# Reading a minibinder's interface with SecB

Our starting design is an 82-residue minibinder that lays a strand, a long loop and two helices against the protein export chaperone SecB.

Target sequence: MEEVYKSDFRLDNYLIKESSLKIKGEIGKDNTLSISINPSGIKRKDKFTLTIELEVKDKEGLFHAKLIIDAYFLFRESIPMERLGAFFTMNAPAIIFPYIRGYISMLTSLSGCGTVLLPTLNLTDLGKELAQNIKEVKE

Starting design: GVTYTFTAGMTGLLKNENGEEDARKLLVSFAEMLEEGEKDEQLLAGYDYALELAEQLGEEVIENNPELKEAYEIVKEYMESR

Structure prediction before any mutation:
């Protein structure tokens, strides 16, 4: 069997494990929304699974969106640890966040409540939190 | 967890104090991935996000940071050529 050529770091697939939207009224453009994100990761051999739990809410309780997504990455084990750390905490979140933004945008647009588009985020604080929540699982 | 607050109608980047350096690090990392041949279609969203982050910081920021500019041009040219 010919060995499959592996890249240094790549997204294999993702899965939205949970999504929900609760609406009691429309969200105006001047409304304040909060995004709460809980990142975690599991490293096993040449695989990294990033899990993002995300909530978007307003102050008045009119709008509450939830999303849980798993992103499955593959990487070459020989990569230096410093480089792997950057892949897990910087690149992986940047790769999956557009999917999260698109999903929330589509979910809200199709729900008739007005489109909520998540802003572009600098992901450094998320990466620092993620770094503290990565577990290595050995076979 | 990490919390962000934004106005529902806003567009663009939610600013923080390290925006230029963070954009540079991310874009350089993606440019290195491209130079190593990482052209998987499922990575395109990440390349696009890195470009967006840099672009929303502004053209002057990109022009005044040689390493950021080089990485930006590498990723941008790839995304436009495909």
């Amino acid at each position: 069997m010919e060995e499959v050529y592996k890249s240094d770091f790549r997204l294999d697939n993702y899965l939205i494990k949970e999504s929900s939207l609760k609406i009691k009224g429309e969200i105006g453009k001047d409304n304040t929304l909060s995004i709460s994100i809980n990142p975690s990761g599991i490293k096993r051999k040449d695989k990294f699974t990033l899990t993002i739990e995300l909530e978007v809410k307003d102050k008045e309780g009119l709008f509450h969106a939830k999303l849980i997504i798993d992103a499955y990455f593959l990487f070459r084990e020989s990569i230096p640890m410093e480089r792997l750390g950057a892949f897990f905490t910087m690149n992986a979140p940047a790769i999956i966040f557009p999917y999260i933004r698109g999903y929330i945008s589509m979910l809200t647009s199709l729900s008739g409540c007005g489109t909520v588009l998540l802003p572009t985020l600098n992901l450094t604080d998320l990466g620092k939190e993620l770094a503290q929540n990565i577990k290595e699982v050995k076979e | 967890g990490v919390t962000y607050t934004f106005t529902a109608g806003m567009t663009g980047l939610l600013k923080n104090e390290n925006g230029e350096e963070d954009a540079r690090k991310l874009l350089v990392s993606f440019a290195e991935m491209l130079e190593e041949g990482e052209k998987d279609e499922q990575l395109l969203a990440g390349y696009d996000y890195a470009l967006e982050l840099a672009e929303q910081l502004g053209e002057e920021v990109i022009e005044n940071n040689p390493e950021l500019k080089e990485a930006y041009e590498i990723v941008k040219e790839y995304m436009e050529s495909r």

The binder's strand pairs with the SecB strand running from L33 to I37, and its loop follows the target's P119 to N122. Its first helix rests against SecB's M90, N91 and A94, and its second against P98 and Y99.

Every structure here comes from a model, and every effect on binding is computed from those structures rather than measured. Each trial makes one substitution in the best binder so far, which we call the parent sequence.

## The first helix, the strand and the loop between them

We begin with L26R, in the first helix, where leucine rests against SecB's M90, N91 and A94. The substitution is predicted to weaken binding, and the model cannot place the variant reliably. A long, charged side chain probably suits this largely nonpolar patch poorly, and leucine stays.

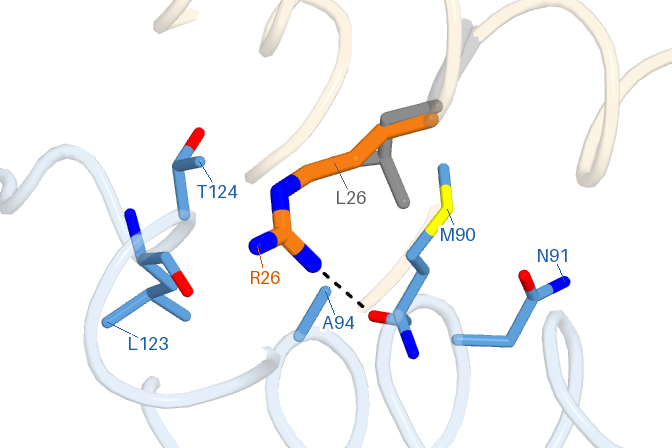
L26R beside SecB's M90, N91 and A94, with the old side chain gray, the new one orange and target residues blue. Only one of the repeated predictions is pictured each time, with dashes for its possible hydrogen bonds; the text goes by what most predictions agree on, which may be fewer bonds.

The second trial is F6G, in the strand. The phenylalanine pairs its backbone with the target's L33 and nestles among L33, I35, L118 and P119. By the model, this variant is far less likely to bind, and its position is uncertain. Glycine removes the ring and makes the strand more flexible, either of which could hurt, so we keep F6.

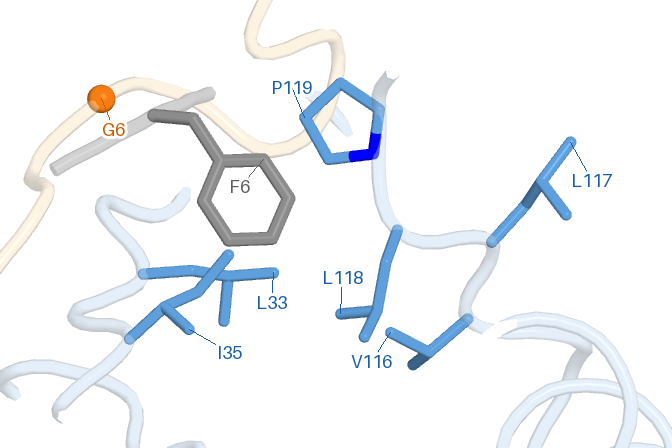
F6G with the target's L33, I35, L118 and P119.

Nearby, T3V replaces a threonine that only grazes SecB's S34, I35 and S36. Predicted binding is about the same, and the parent sequence stands. Valine also stays at the fringe, which may explain the indifference. Elsewhere, the salt bridge to the target's R83 passes from binder E32 to E36, while binder K25 loses touch with SecB's M90.

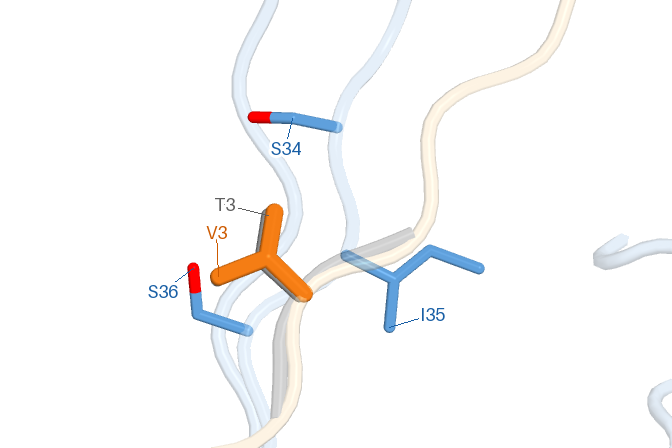
T3V alongside SecB's S34, I35 and S36.

Back in the first helix, K25W changes the lysine that leans on the target's M90. The variant underperforms in silico and is set aside, with no dependable structure to inspect. Since the previous trial lost that contact at no apparent cost, the tryptophan's bulk is the likelier problem.

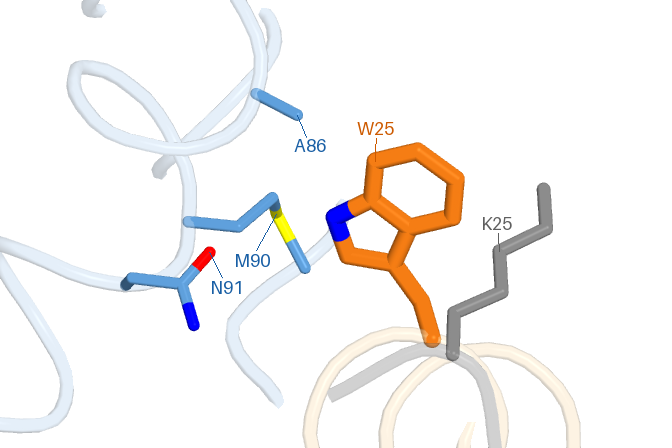
K25W near the target's A86, M90 and N91.

In the loop we have L14Q. This leucine makes a backbone hydrogen bond with SecB's T120 and lies against L121. Glutamine is predicted to bind more weakly, and no convincing arrangement emerges. It could offer the same backbone bond, so the loss plausibly lies in nonpolar contact. Leucine remains.

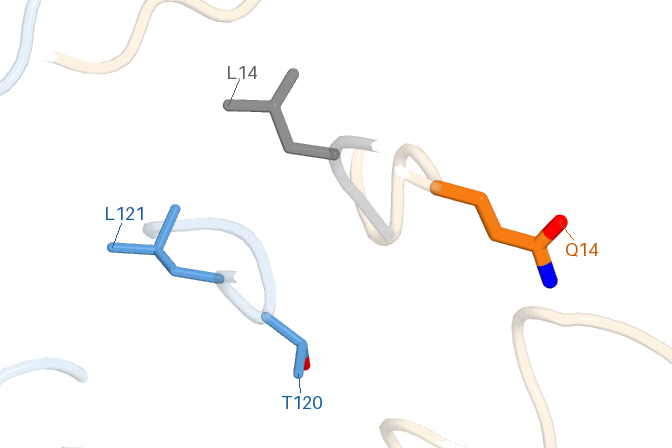
L14Q next to SecB's T120 and L121.

## Across the helical face

Trial six is D22Y, in the first helix. The aspartate touches the target's N122 and T124 and hydrogen-bonds to both. The substitution is predicted to strengthen binding greatly, and this variant becomes the parent sequence.

Tyrosine gives up those hydrogen bonds and spreads across SecB's N122, L123 and T124. Other contacts appear too: binder N18 bonds through its backbone to target N122, and binder L43 and Y49 reach target I95 and R101, respectively. Covering this stretch with a broad ring seems to be worth more than the aspartate's polar bonds.

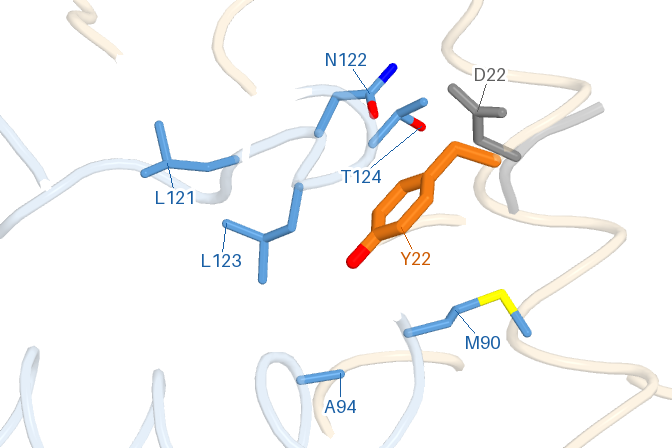
D22Y with the target's N122, L123 and T124.

Next comes E36D. In the parent sequence, this glutamate forms a salt bridge with SecB's R83 but also sits near the negatively charged D8. The model sees little difference, so glutamate stays. Aspartate keeps the bridge and is no longer close to the target's D8, which suggests that this particular repulsion costs little.

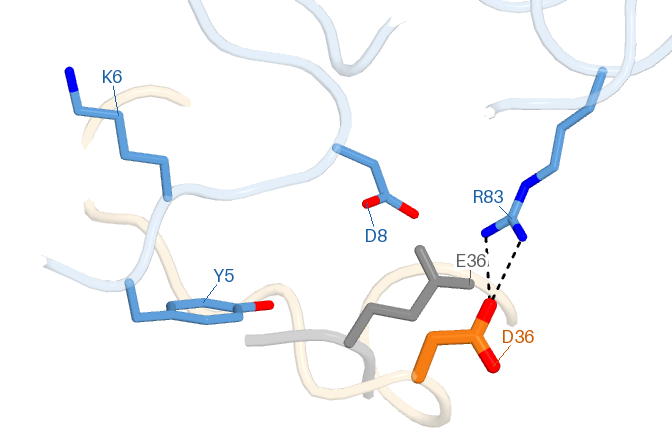
E36D with SecB's D8 and R83.

On the second helix, A45V enlarges an alanine that sits against the target's P98 and Y99. The variant performs about equally in silico and is not carried forward. Valine meets the same residues, while the recently gained contacts of binder L43 and Y49 drop away. There seems to be room for the extra carbons, but no net reward.

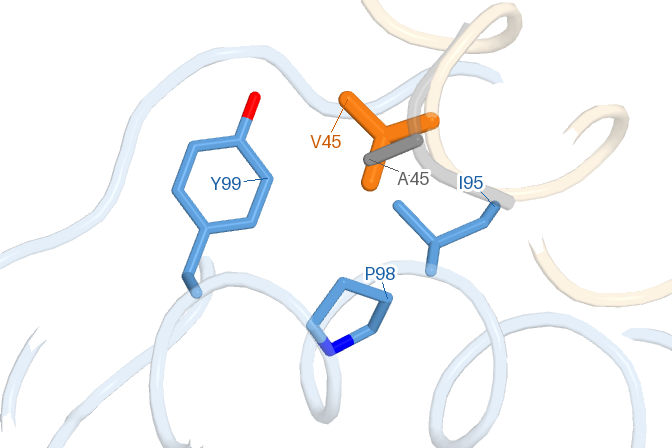
A45V beside the target's I95, P98 and Y99.

With Y22Q we return to the tyrosine covering SecB's N122, L123 and T124. This variant is predicted to bind far more weakly, and tyrosine is retained. Glutamine still touches the target's N122 and L123, even bonding to the L123 backbone, but loses T124. Both aspartate and glutamine make hydrogen bonds here and fall well short of tyrosine, pointing to the aromatic surface as the useful feature.

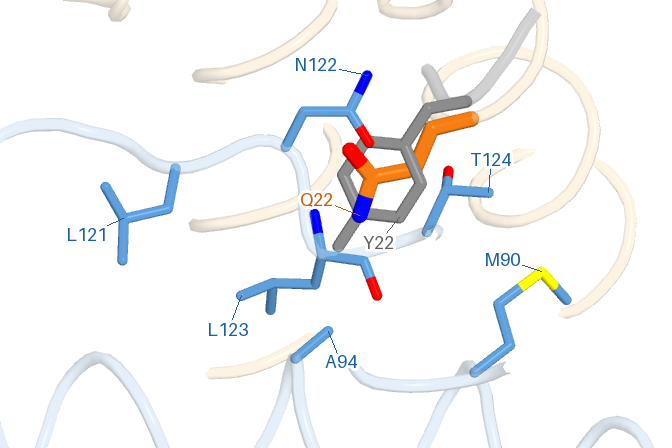
Y22Q with SecB's N122, L123 and T124.

Trial ten, S29P, puts proline in the first helix, where serine hydrogen-bonds to the target's N91. Computed binding hardly changes, and serine stays. Proline trades that bond for contact with SecB's F87, while binder Y22 reaches target M90 and the backbone of binder L26 bonds to target N91. These gains may offset the lost bond and the strain proline usually brings to a helix.

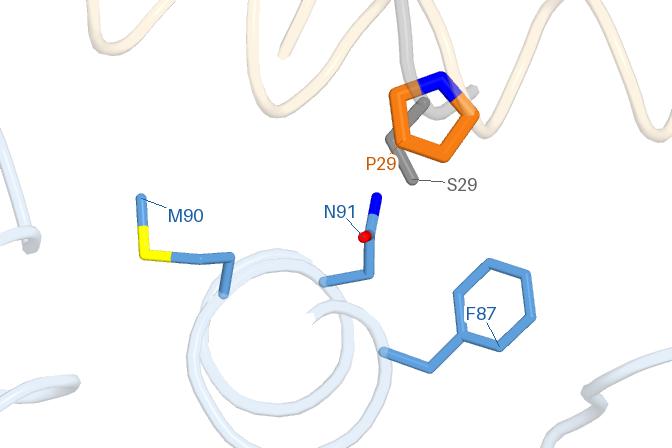
S29P near the target's F87, M90 and N91.

Between the helices lies E38S. The glutamate touches and hydrogen-bonds to SecB's S7 and bonds to the backbone of D8, close to that residue's negative charge. Serine outperforms it in silico and joins the parent sequence. It keeps only the contact with the target's S7. Relief from charge repulsion probably outweighs the lost hydrogen bonds.

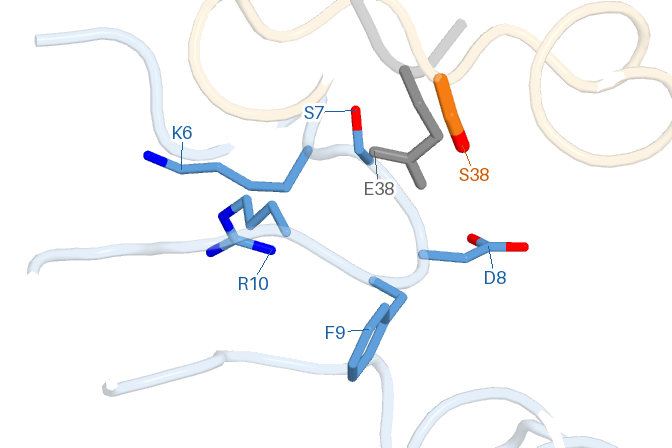
E38S alongside SecB's S7, D8 and F9.

Now consider S29I, another replacement for the serine bonded to the target's N91. By the model, the variant is much less likely to bind and has no reliable placement, so serine stays again. Proline gave up the same side-chain bond without penalty, so the likelier cause is that the larger, branched isoleucine crowds the site.

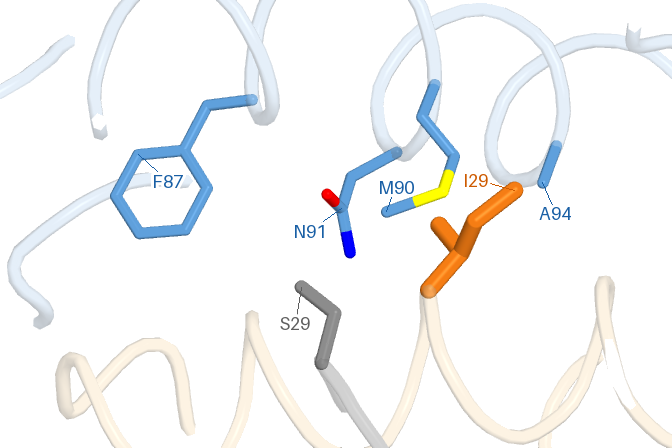
S29I laid onto the parent sequence's pose, with the target's F87, M90, N91 and A94.

## Along the strand and around the helices

At the start of the strand, V2T alters a valine that pairs its backbone with SecB's I37 and touches D125, L126 and E129. Predicted affinity holds about level, and valine is kept. Threonine preserves the pairing and the contact with target L126, and hydrogen-bonds to E129. Polar bonding appears to make up for the reduced packing.

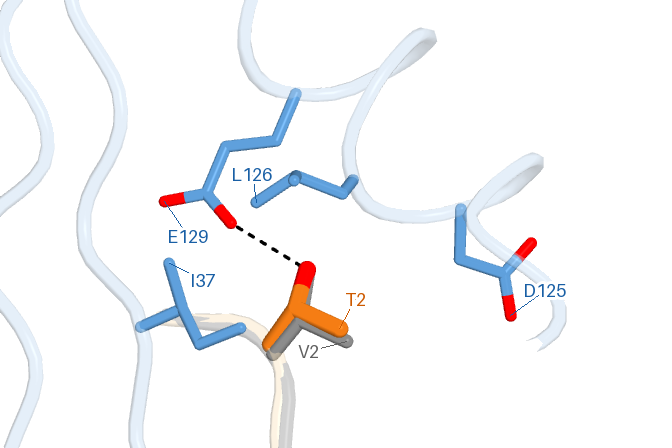
V2T with SecB's I37, D125, L126 and E129.

A45P revisits the alanine facing the target's P98 and Y99. The variant is about as likely to bind, by the model, and the parent sequence is unchanged. Proline touches the same pair, and contacts added elsewhere, including a bond from binder S38 to the backbone of target F9, bring no clear benefit. Several compact, nonpolar side chains apparently serve equally here.

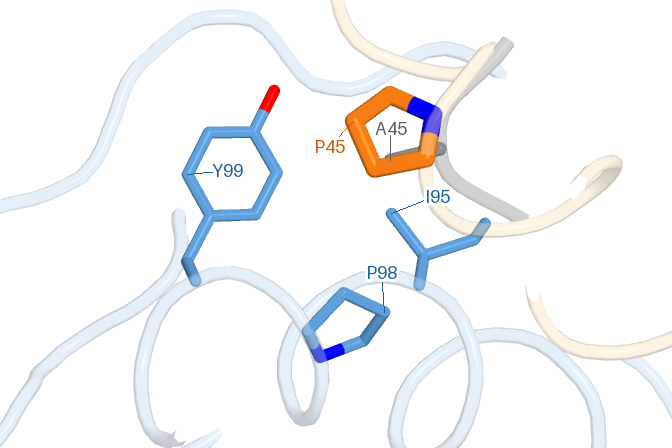
A45P beside SecB's I95, P98 and Y99.

Just beyond the strand is A8K. Alanine contacts the target's K29 and L33 and pairs its backbone with N31. The computed result is essentially a tie, so alanine remains. Lysine keeps all of this and reaches SecB's I27, bonding to its backbone. The contacts alone do not explain why that earns nothing.

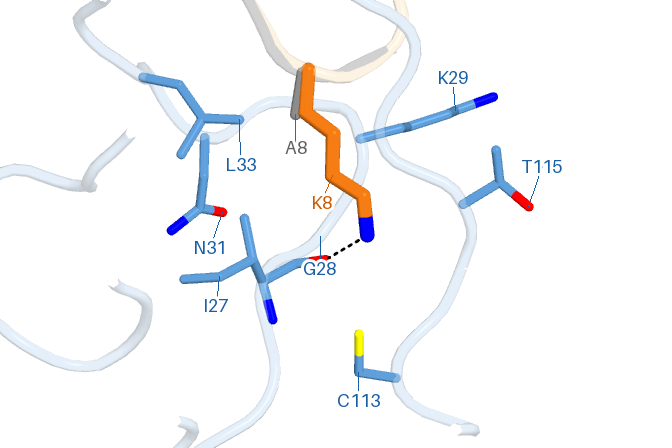
A8K among the target's I27, K29, N31 and L33.

G19N adds a side chain at the start of the first helix, where glycine only brushes SecB's N122. The substitution is predicted to strengthen binding and enters the parent sequence. Asparagine hydrogen-bonds to that same target residue, and since no other contact changes, the new bond is the likely reason.

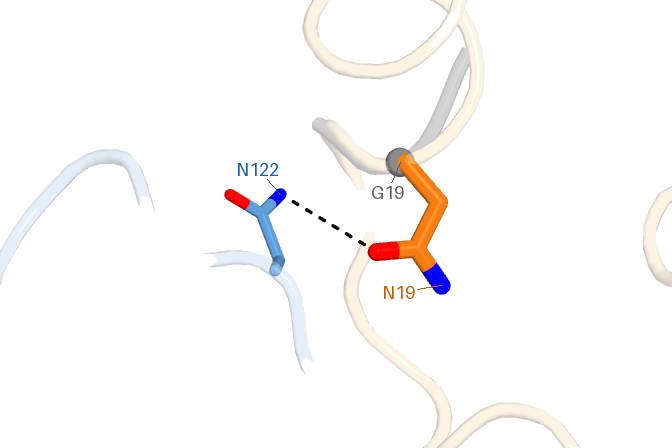
G19N next to SecB's N122.

In the strand, T7D replaces a threonine resting on the target's D30. Modelled binding is much the same, and threonine stays. Aspartate merely skims SecB's K29 through T32, while binder A8 gains a backbone bond with target K29, perhaps balancing the lost contact.

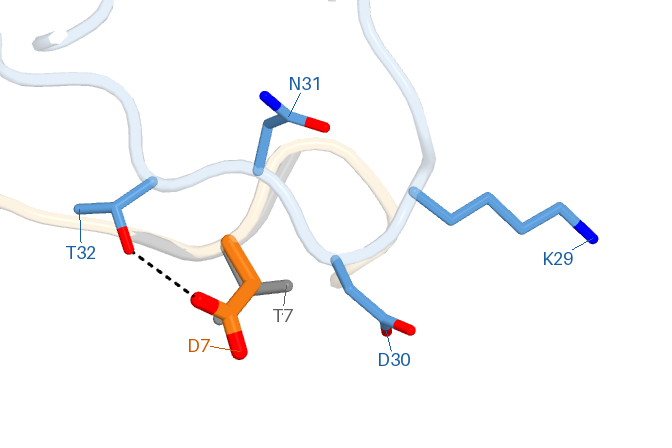
T7D with the target's K29, D30, N31 and T32.

## The interface as a whole

The best design of the series carries G19N/D22Y/E38S and is predicted to bind far more tightly than the starting design.

Final sequence: GVTYTFTAGMTGLLKNENNEEYARKLLVSFAEMLEEGSKDEQLLAGYDYALELAEQLGEEVIENNPELKEAYEIVKEYMESR

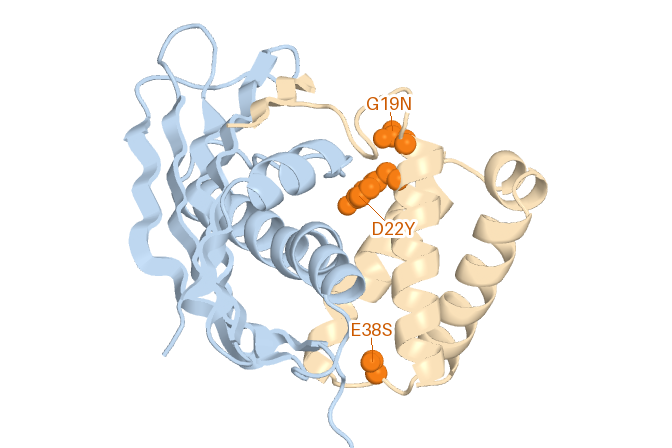
The whole final complex, with SecB pale blue, the binder pale orange and the side chains of G19N/D22Y/E38S as orange spheres.

So what does SecB want from a binder? The predictions favor a strand paired with the target's L33 to I37, supported by nonpolar side chains: phenylalanine at binder position 6, and leucines at 14 in the loop and 26 in the first helix. They strongly favor tyrosine over aspartate or glutamine at position 22, against SecB's N122 and L123. They also favor a hydrogen-bonding asparagine at 19 and a small, uncharged residue at 38, near the target's D8. Binder Y4, F30, Y49 and E52 are well embedded in the modelled interface, though no trial tests them.

Binder positions 2, 3, 7, 8, 36 and 45 tolerate the substitutions tried. The predictions argue against stripping the ring from 6 or 22, putting a polar side chain at 14 or a charged one at 26, and adding bulk such as tryptophan at 25 or isoleucine at 29.